Designing a minibinder against a Cellvibrionaceae sigma-70 factor

The surface this binder covers is a mostly helical patch on the DNA-directed RNA polymerase sigma-70 factor from Cellvibrionaceae, with hydrophobic side chains in the middle and charged ones at the edges. All structures and binding changes here are computed predictions, not lab measurements.

Target sequence: MDNTVVDSLIRAAQEGDATAFNDLLVAHYDRIYACAFRFCGEVATAEDITQQVCIKLADSLEQFRFDSAFTTWLYRVVVNCAIDWQRKHDKHRLNSSDCHLGEGHAEEPSLIGGESHGEAVVTLMQLLTLMDSMGSGFKETVLLVFGEGFTHFEAAQILEVKETTVSWRIHEVRKRVKAMGVLSV

Starting binder, 63 residues: MSALERIEARMEDPDLTREEMDEIVRELKRMIREVPDGTEESDRLYDALIRFLILMEYRLANQ

The two are predicted to dock like this:
Amino acid sequence: MDNTVVDSLIRAAQEGDATAFNDLLVAHYDRIYACAFRFCGEVATAEDITQQVCIKLADSLEQFRFDSAFTTWLYRVVVNCAIDWQRKHDKHRLNSSDCHLGEGHAEEPSLIGGESHGEAVVTLMQLLTLMDSMGSGFKETVLLVFGEGFTHFEAAQILEVKETTVSWRIHEVRKRVKAMGVLSV
Amino acid sequence: MSALERIEARMEDPDLTREEMDEIVRELKRMIREVPDGTEESDRLYDALIRFLILMEYRLANQ
């Protein structure tokens, strides 16, 4: 999609053009959903967060001022919705075994040999466990920088922290992953 | 083109199989073991590994 076409859609949507707003949502829907899913890990939850983003976008789009990339601004909306959802669910969720990704791979028989125990899956589970152990802010920072490809500066703007905080979090994650690599040998 | 650049190009393939993902992770881990700790090259390899795992999270978790 041409940048001038995207800018024209944004301007038209800001002026109240419902067709332009819908075209803008359609162009970004899959990206919004994927980001939401990475934060929560559940289909129904990702759909709920995506719906909240669409509503928030309708209210907030007029505030976008073209002094940053639209995608950077959009991801700030997505991250804020996901964090708000997570705060609400932390008040009401069980603190153990409620991981939908924590299903019993080890207990299910496989009809196809070699599945579920591959190197990539094992390494991913180690990384996820590590990030969960590091506390608030680390998973979000990793997802923005490594998952969405934001610079440390852009991620800092989205997370409302200093750029040095983002850089420090990435350094700590790398340090811990290095320790894991030694143990995995 | 460097070995890491060839791996990064493979990472962009939207049709990677489960076995190909395993091969990429194994190769990144092998390259990490061959590079001195604390170098810029070591940091780039760890970043590539982390990035690959995060990008592939949806596929790997649902297979």

At the start, the binder's second helix lies against target Glu119, Ala120 and Thr123. Its third helix crosses target Leu124, Leu127, Phe146 and Val177 and forms salt bridges with target Arg174 and Lys178. Each variant is built on and compared with the template, meaning the best design so far. Edits always refer to binder residues.

1. Changing Asp22 to Tyr, Val25 to Tyr, Arg33 to Leu and Arg51 to Val gives what is expected to be a weaker binder. Asp22, on the second helix, hydrogen bonds to the backbone of target Glu119 and Ala120, whereas Tyr22 only rests against target His117 and Ala120. Tyr25 gains a hydrogen bond to target Thr123, but binder Lys29 loses its own. Leu33 reaches target Leu183, and Val51 keeps the contact with target Phe146. The lost hydrogen bonds may outweigh the new packing. The starting design remains the template.

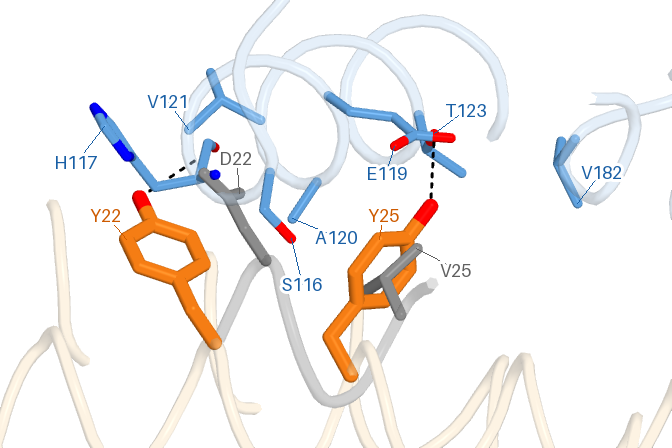
Asp22 to Tyr and Val25 to Tyr near target His117, Glu119, Ala120 and Thr123, with old side chains in gray, new ones in orange and target residues in blue. Here and below, any dashes link polar atoms that lie close in one sampled model; only those that persist from model to model count as bonds in the text.

2. With Asp43 to Asn, Tyr46 to Val, Tyr58 to Trp and Asn62 to His, the variant is expected to be a stronger binder. Tyr58 and Asn62, at the end of the third helix and just beyond it, have no steady target contact. Trp58 now packs against target Tyr33 and Phe37, and His62 also meets that Phe37, so the new rings plausibly help by covering an unused aromatic patch. Asn43 gives up the salt bridge to target Lys178, which binder Ser42 now hydrogen bonds instead. Val46 stays on target Val177 and exchanges Lys178 for Arg174. All four edits enter the template.

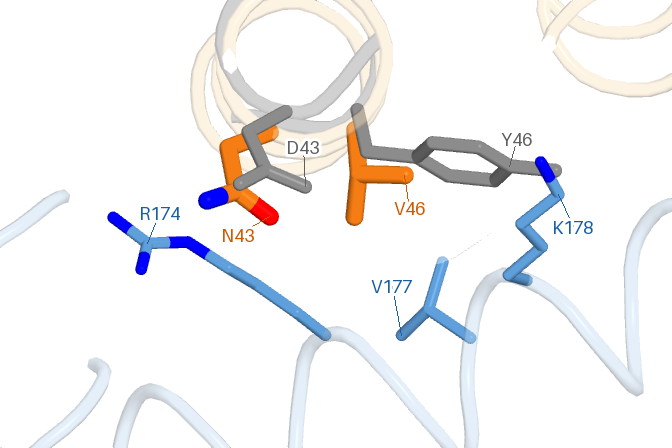
Tyr46 to Val and Asp43 to Asn beside target Arg174, Val177 and Lys178.

3. Next come Lys29 to Glu and Ser42 to Asp, and a stronger binder is expected. Asp42, early in the third helix, turns the hydrogen bond with target Lys178 into a salt bridge, a natural match for that positive side chain. Glu29 still hydrogen bonds to target Thr123 but loses the salt bridge to target Glu119. Asp42 looks the likelier source of the gain, though it is not tested alone. Both edits are carried forward.

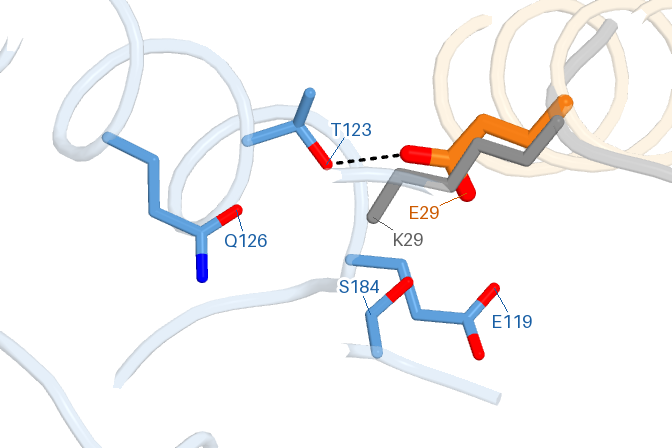
Lys29 to Glu with target Glu119, Thr123, Gln126 and Ser184.

4. Asn43 to Asp, Val46 to Tyr, Glu57 to Arg and His62 to Asn together yield what is expected to be a much weaker binder. Asp43 forms salt bridges with target Arg174 and Lys178, and Tyr46 adds packing on that lysine. At the other end, however, Asn62 loses everything His62 has in the template: a hydrogen bond to target Tyr33 and packing on target Tyr33, Phe37 and Val43. Arg57 also leaves target Phe37, bonding to the backbone of target Arg38. Extra salt bridges apparently cannot make up for these losses, and the template is unchanged.

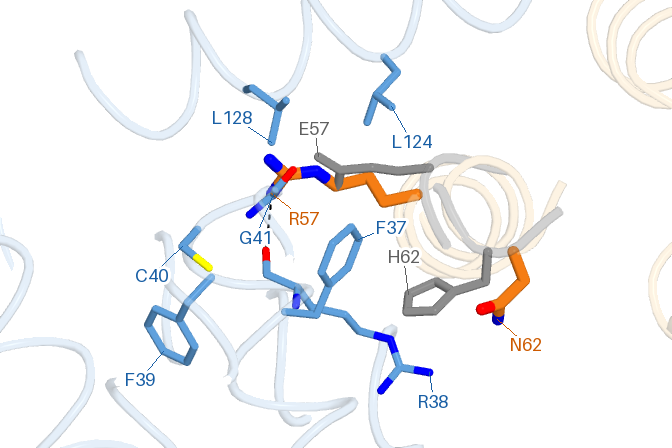
Glu57 to Arg and His62 to Asn near target Phe37, Arg38, Leu124 and Leu128.

5. This variant has Arg18 to Glu, Arg33 to Asn, Pro36 to Asp and Leu53 to Ala. It is expected to be a far weaker binder. Leu53 sits in the middle of the third helix, against target Thr123, Leu124 and Leu127. With Ala53 touching target Leu124, Leu127 and Leu128, the pose shifts, perhaps because a methyl group cannot fill the same space. Binder Asp22 and Glu29 each lose a hydrogen bond. Of the other edited residues, only Arg33 makes more than a glancing contact, on target Val185, and Asn33 loosens it. Nothing is kept.

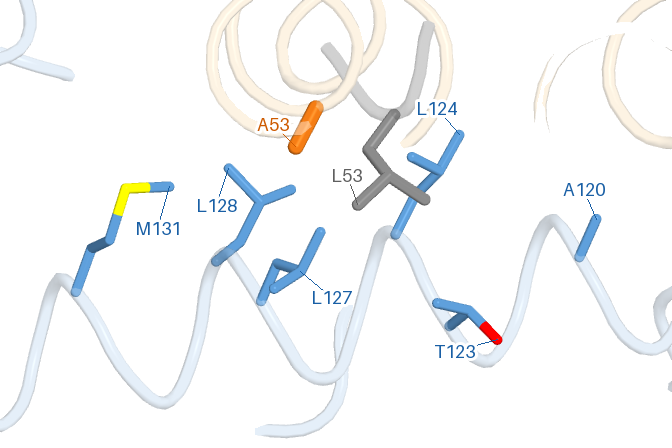
Leu53 to Ala facing target Thr123, Leu124, Leu127 and Leu128.

6. After Asp22 to Asn, Val35 to Ala, Leu53 to Phe and Glu57 to Pro, the expectation is a much weaker binder. Asn22 lacks the aspartate's hydrogen bonds to the target backbone, and the loop's backbone bond to target Lys178 disappears with Ala35. Phe53 loses target Leu124, while Pro57 keeps only that leucine, dropping target Phe37 and Leu128. Proline also tends to disrupt helices, so there are several plausible causes. The template stays.

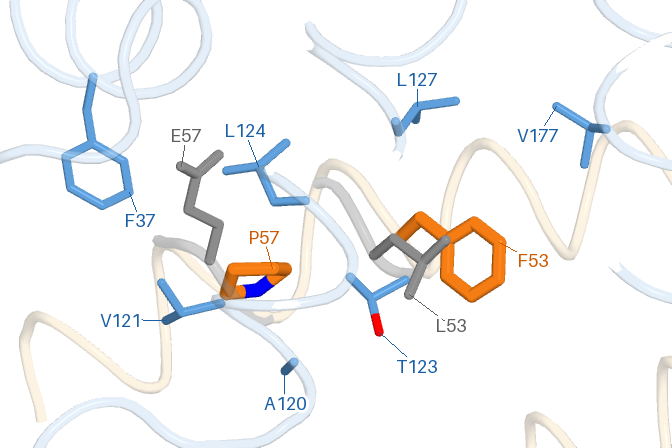
Glu57 to Pro and Leu53 to Phe among target Phe37, Thr123, Leu124 and Leu127.

7. Val35 to Thr and Thr39 to Ser leave a design expected to be about as strong a binder as the template. Both lie in the loop between the second and third helices. Residue 35 bonds to target Lys178 through its backbone, which threonine does just as valine did, and residue 39 has no steady target contact in either form. Neither edit is adopted.

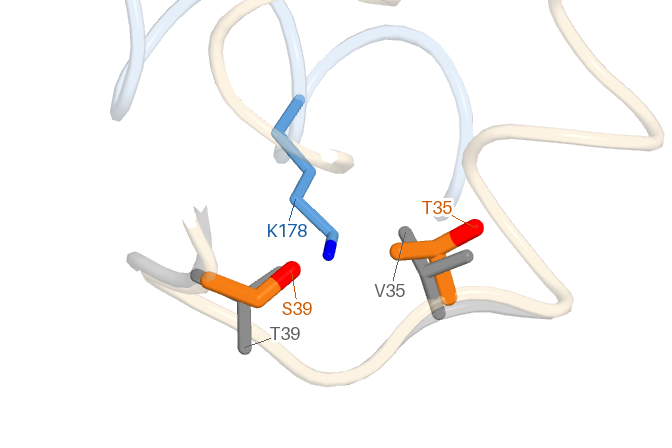
Val35 to Thr and Thr39 to Ser with target Lys178.

8. The pair Ile32 to Val and Pro36 to Phe is expected to make a far weaker binder. Val32, late in the second helix, still touches target Lys178 but loses the backbone hydrogen bond that Ile32 makes to it. Phe36 finds no steady contact where Pro36 only grazed the lysine. Binder Val35 and Asp37 also lose their backbone bond and salt bridge to the same lysine, which suggests that one or both original residues help position the loop. The variant is set aside.

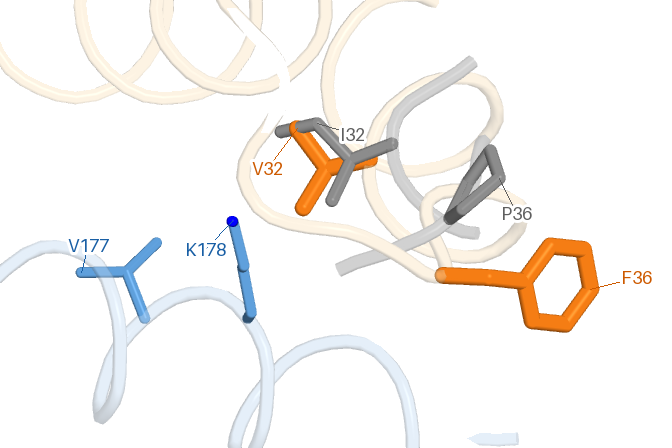
Ile32 to Val and Pro36 to Phe near target Val177 and Lys178.

9. The edits here are Arg33 to Gln, Val35 to Leu, Asp47 to Gln and Glu57 to Asn, and a much weaker binder is expected. Gln47, on the third helix, reduces the salt bridge with target Arg174 to a hydrogen bond. The shorter Asn57 keeps target Leu124 but no longer reaches target Phe37 or Leu128. Gln33 only brushes the target, while Leu35 preserves its backbone bond. Lost charge pairing and lost reach could both contribute. The template holds.

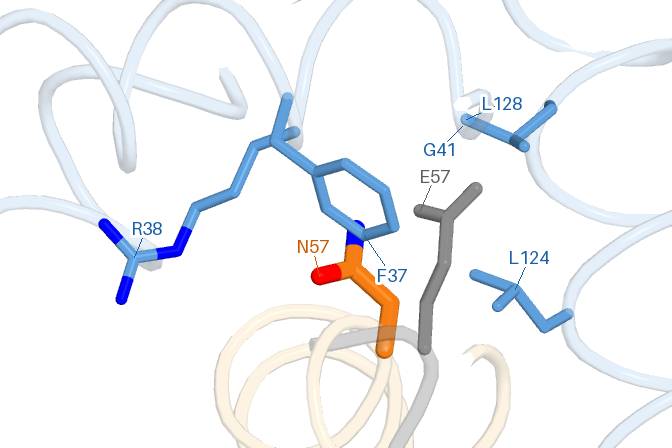
Glu57 to Asn with target Phe37, Arg38, Leu124 and Leu128.

10. With Val25 to Leu and Leu53 to Thr, a weaker binder is expected. Leu25 moves from target Ala120 and Thr123 onto Val121, and the smaller, more polar Thr53 exchanges target Leu127 for Val122. Binder Asp22 loses both of its hydrogen bonds to the target backbone. The original pair seems to seat this target helix better, so it stays.

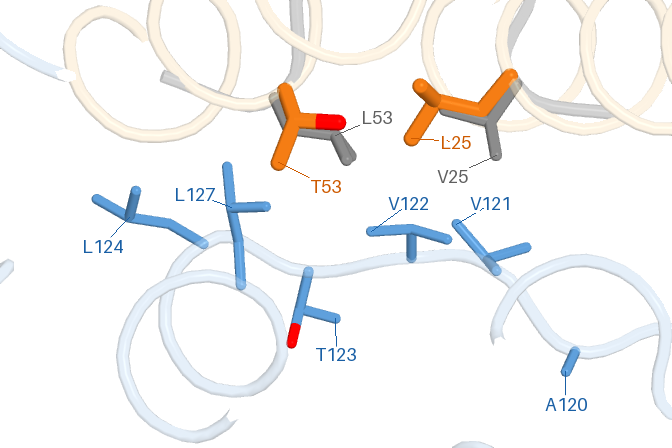
Leu53 to Thr and Val25 to Leu along target Ala120, Val121, Val122, Thr123, Leu124 and Leu127.

11. Combining Asp22 to Lys, Asn43 to Tyr, Asp47 to Gln and Arg51 to Phe produces what is expected to be a far weaker binder. No reliable placement on the target emerges, so the new contacts cannot be read. The edits remove both the aspartate that bonds to the backbone of target Glu119 and Ala120 and the one that pairs with target Arg174, which may be part of the reason. The template is retained.

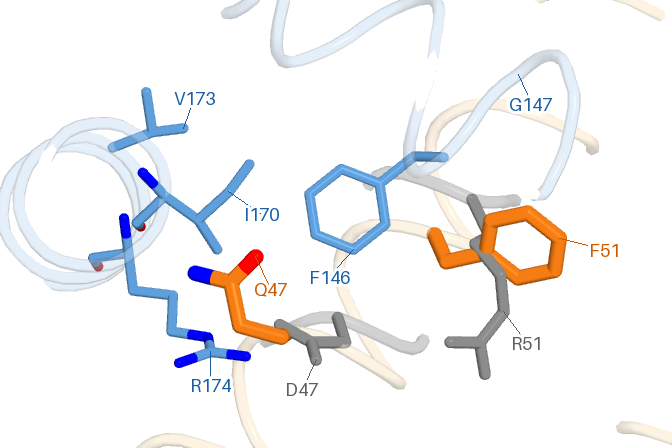
Arg51 to Phe and Asp47 to Gln near target Phe146, Gly147 and Arg174, with the variant laid onto the template's pose.

12. Asp37 to Phe, Asn43 to Gln, Leu49 to Thr and His62 to Leu are expected to give a much weaker binder. Phe37, in the binder's loop, still lies against target Lys178 but cannot form the aspartate's salt bridge. Leu62 has no steady contact with target Tyr33, Phe37 or Val43, so hydrophobicity alone seems a poor substitute for the histidine's ring and hydrogen bond. Gln43 stays on target Arg174, and Thr49 loses only a faint touch on target Val177. None of these is kept.

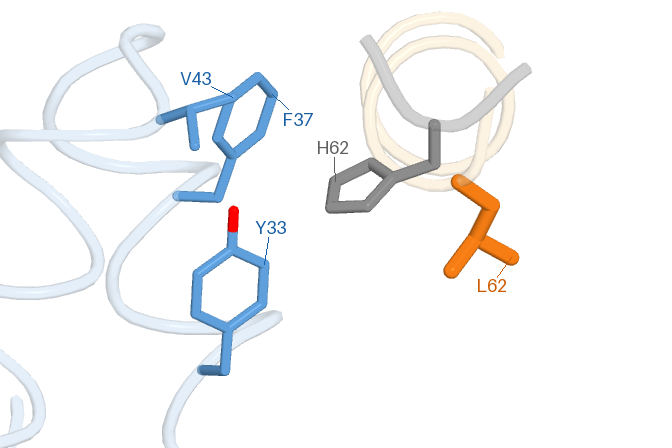
His62 to Leu beside target Tyr33, Phe37 and Val43.

13. For Val35 to Thr, Arg51 to Tyr, Met56 to Ile and Trp58 to Phe, the expected result is neither a stronger nor a weaker binder. Phe58 covers target Tyr33, Ala34 and Phe37 as Trp58 does, suggesting that either ring serves. Thr35 again keeps its backbone bond. Tyr51 only skims target Phe146, and Ile56 skims target Ala120 and leaves Leu124, so the fuller packing of Arg51 and Met56 appears dispensable. The template stays as it is.

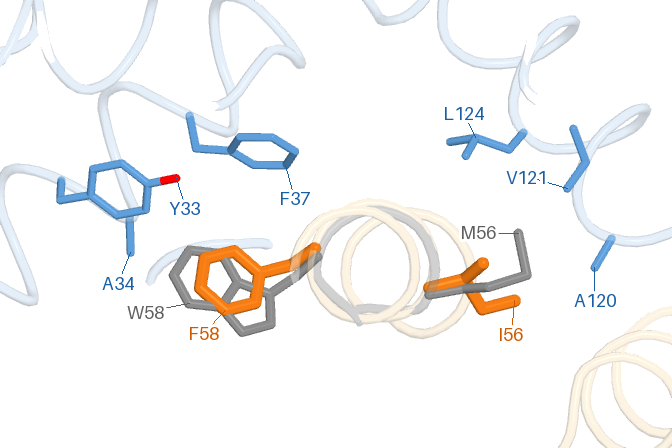
Trp58 to Phe and Met56 to Ile with target Tyr33, Ala34, Phe37, Ala120 and Leu124.

14. A variant with Asp22 to Tyr, Asn43 to Tyr, Asp47 to Tyr and Glu57 to Asn is expected to be a far weaker binder. The tyrosines at 22, 43 and 47 add packing on target Val121, His171 and Ile170 respectively. But the backbone hydrogen bonds of Asp22 and the salt bridge from Asp47 to target Arg174 are gone, and Asn57 loses target Leu128. Added bulk probably does not replace well-placed polar bonds. The template is unchanged.

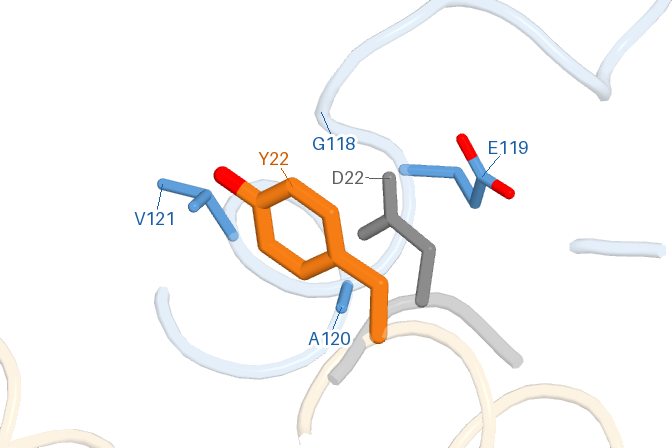
Asp22 to Tyr against target Gly118, Glu119, Ala120 and Val121.

15. Glu29 to Lys, Thr39 to Ser, Met56 to Val and Glu57 to Gln give what is expected to be a stronger binder. Lys29 restores the salt bridge to target Glu119, hydrogen bonds to target Thr123 and Ser184, and packs on target Gly181. Gln57, as long as glutamate but uncharged, keeps target Phe37 and Leu124 and trades Leu128 for Leu111, which may suit these hydrophobic neighbors. Val56 only brushes target Ala120 and Leu124, and Ser39 has no steady contact. The edits are not separated, so none can take sole credit, and all four are carried forward.

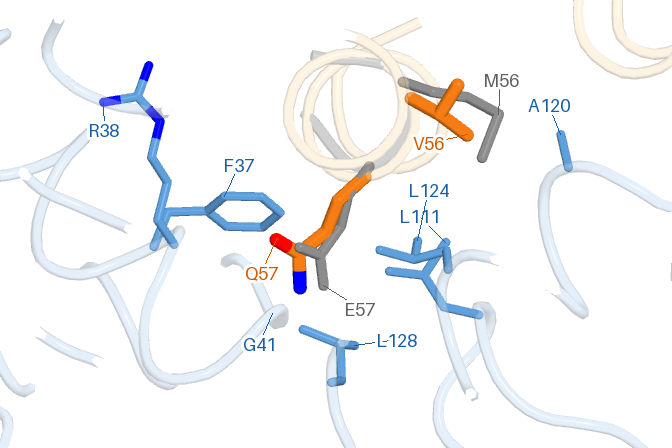
Glu57 to Gln and Met56 to Val near target Phe37, Leu111, Ala120, Leu124 and Leu128.

Variant 15 is the best design overall. It has a confidently modelled interface and is expected to be a far stronger binder than the start.

Final binder: MSALERIEARMEDPDLTREEMDEIVRELKRMIREVPDGSEEDNRLVDALIRFLILVQWRLAHQ

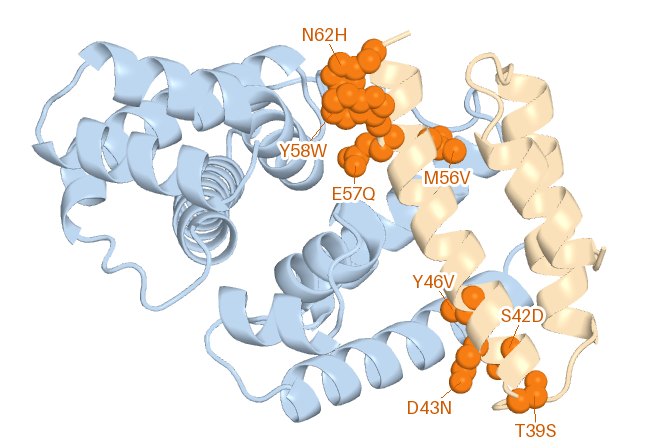
The whole final complex, with the target in pale blue, the binder in pale orange and side chains that differ from the start as orange spheres.

So what does this target want? Edits always come in groups, so single positions are inferences, but the predictions favor a hydrophobic center with polar anchors around it. Binder Ile50, Leu53 and Ile54 form that center over target Leu124, Leu127, Leu143, Phe146 and Val177, and every variant with a smaller or larger residue at 53 is predicted to be weaker. For the target's Tyr33 and Phe37 patch, they favor Trp or Phe at binder position 58, His at 62, and Gln or Glu at 57.

At the edges, the predictions favor binder Asp22 on the backbone of target Glu119 and Ala120, a compact Val25 nearby, and a hydrogen bond from position 29 to target Thr123, made by Lys in the best design. The basic target residues suit acidic partners: binder Asp47 for Arg174, and binder Asp37 and Asp42 for Lys178, with Asn43 and Val46 alongside. Binder positions 39 and 56 look more forgiving. The predictions argue against trading the aspartate anchors for bulky rings, placing Pro, Asn or Arg at 57, removing His62, or changing Ile32 and Pro36 together.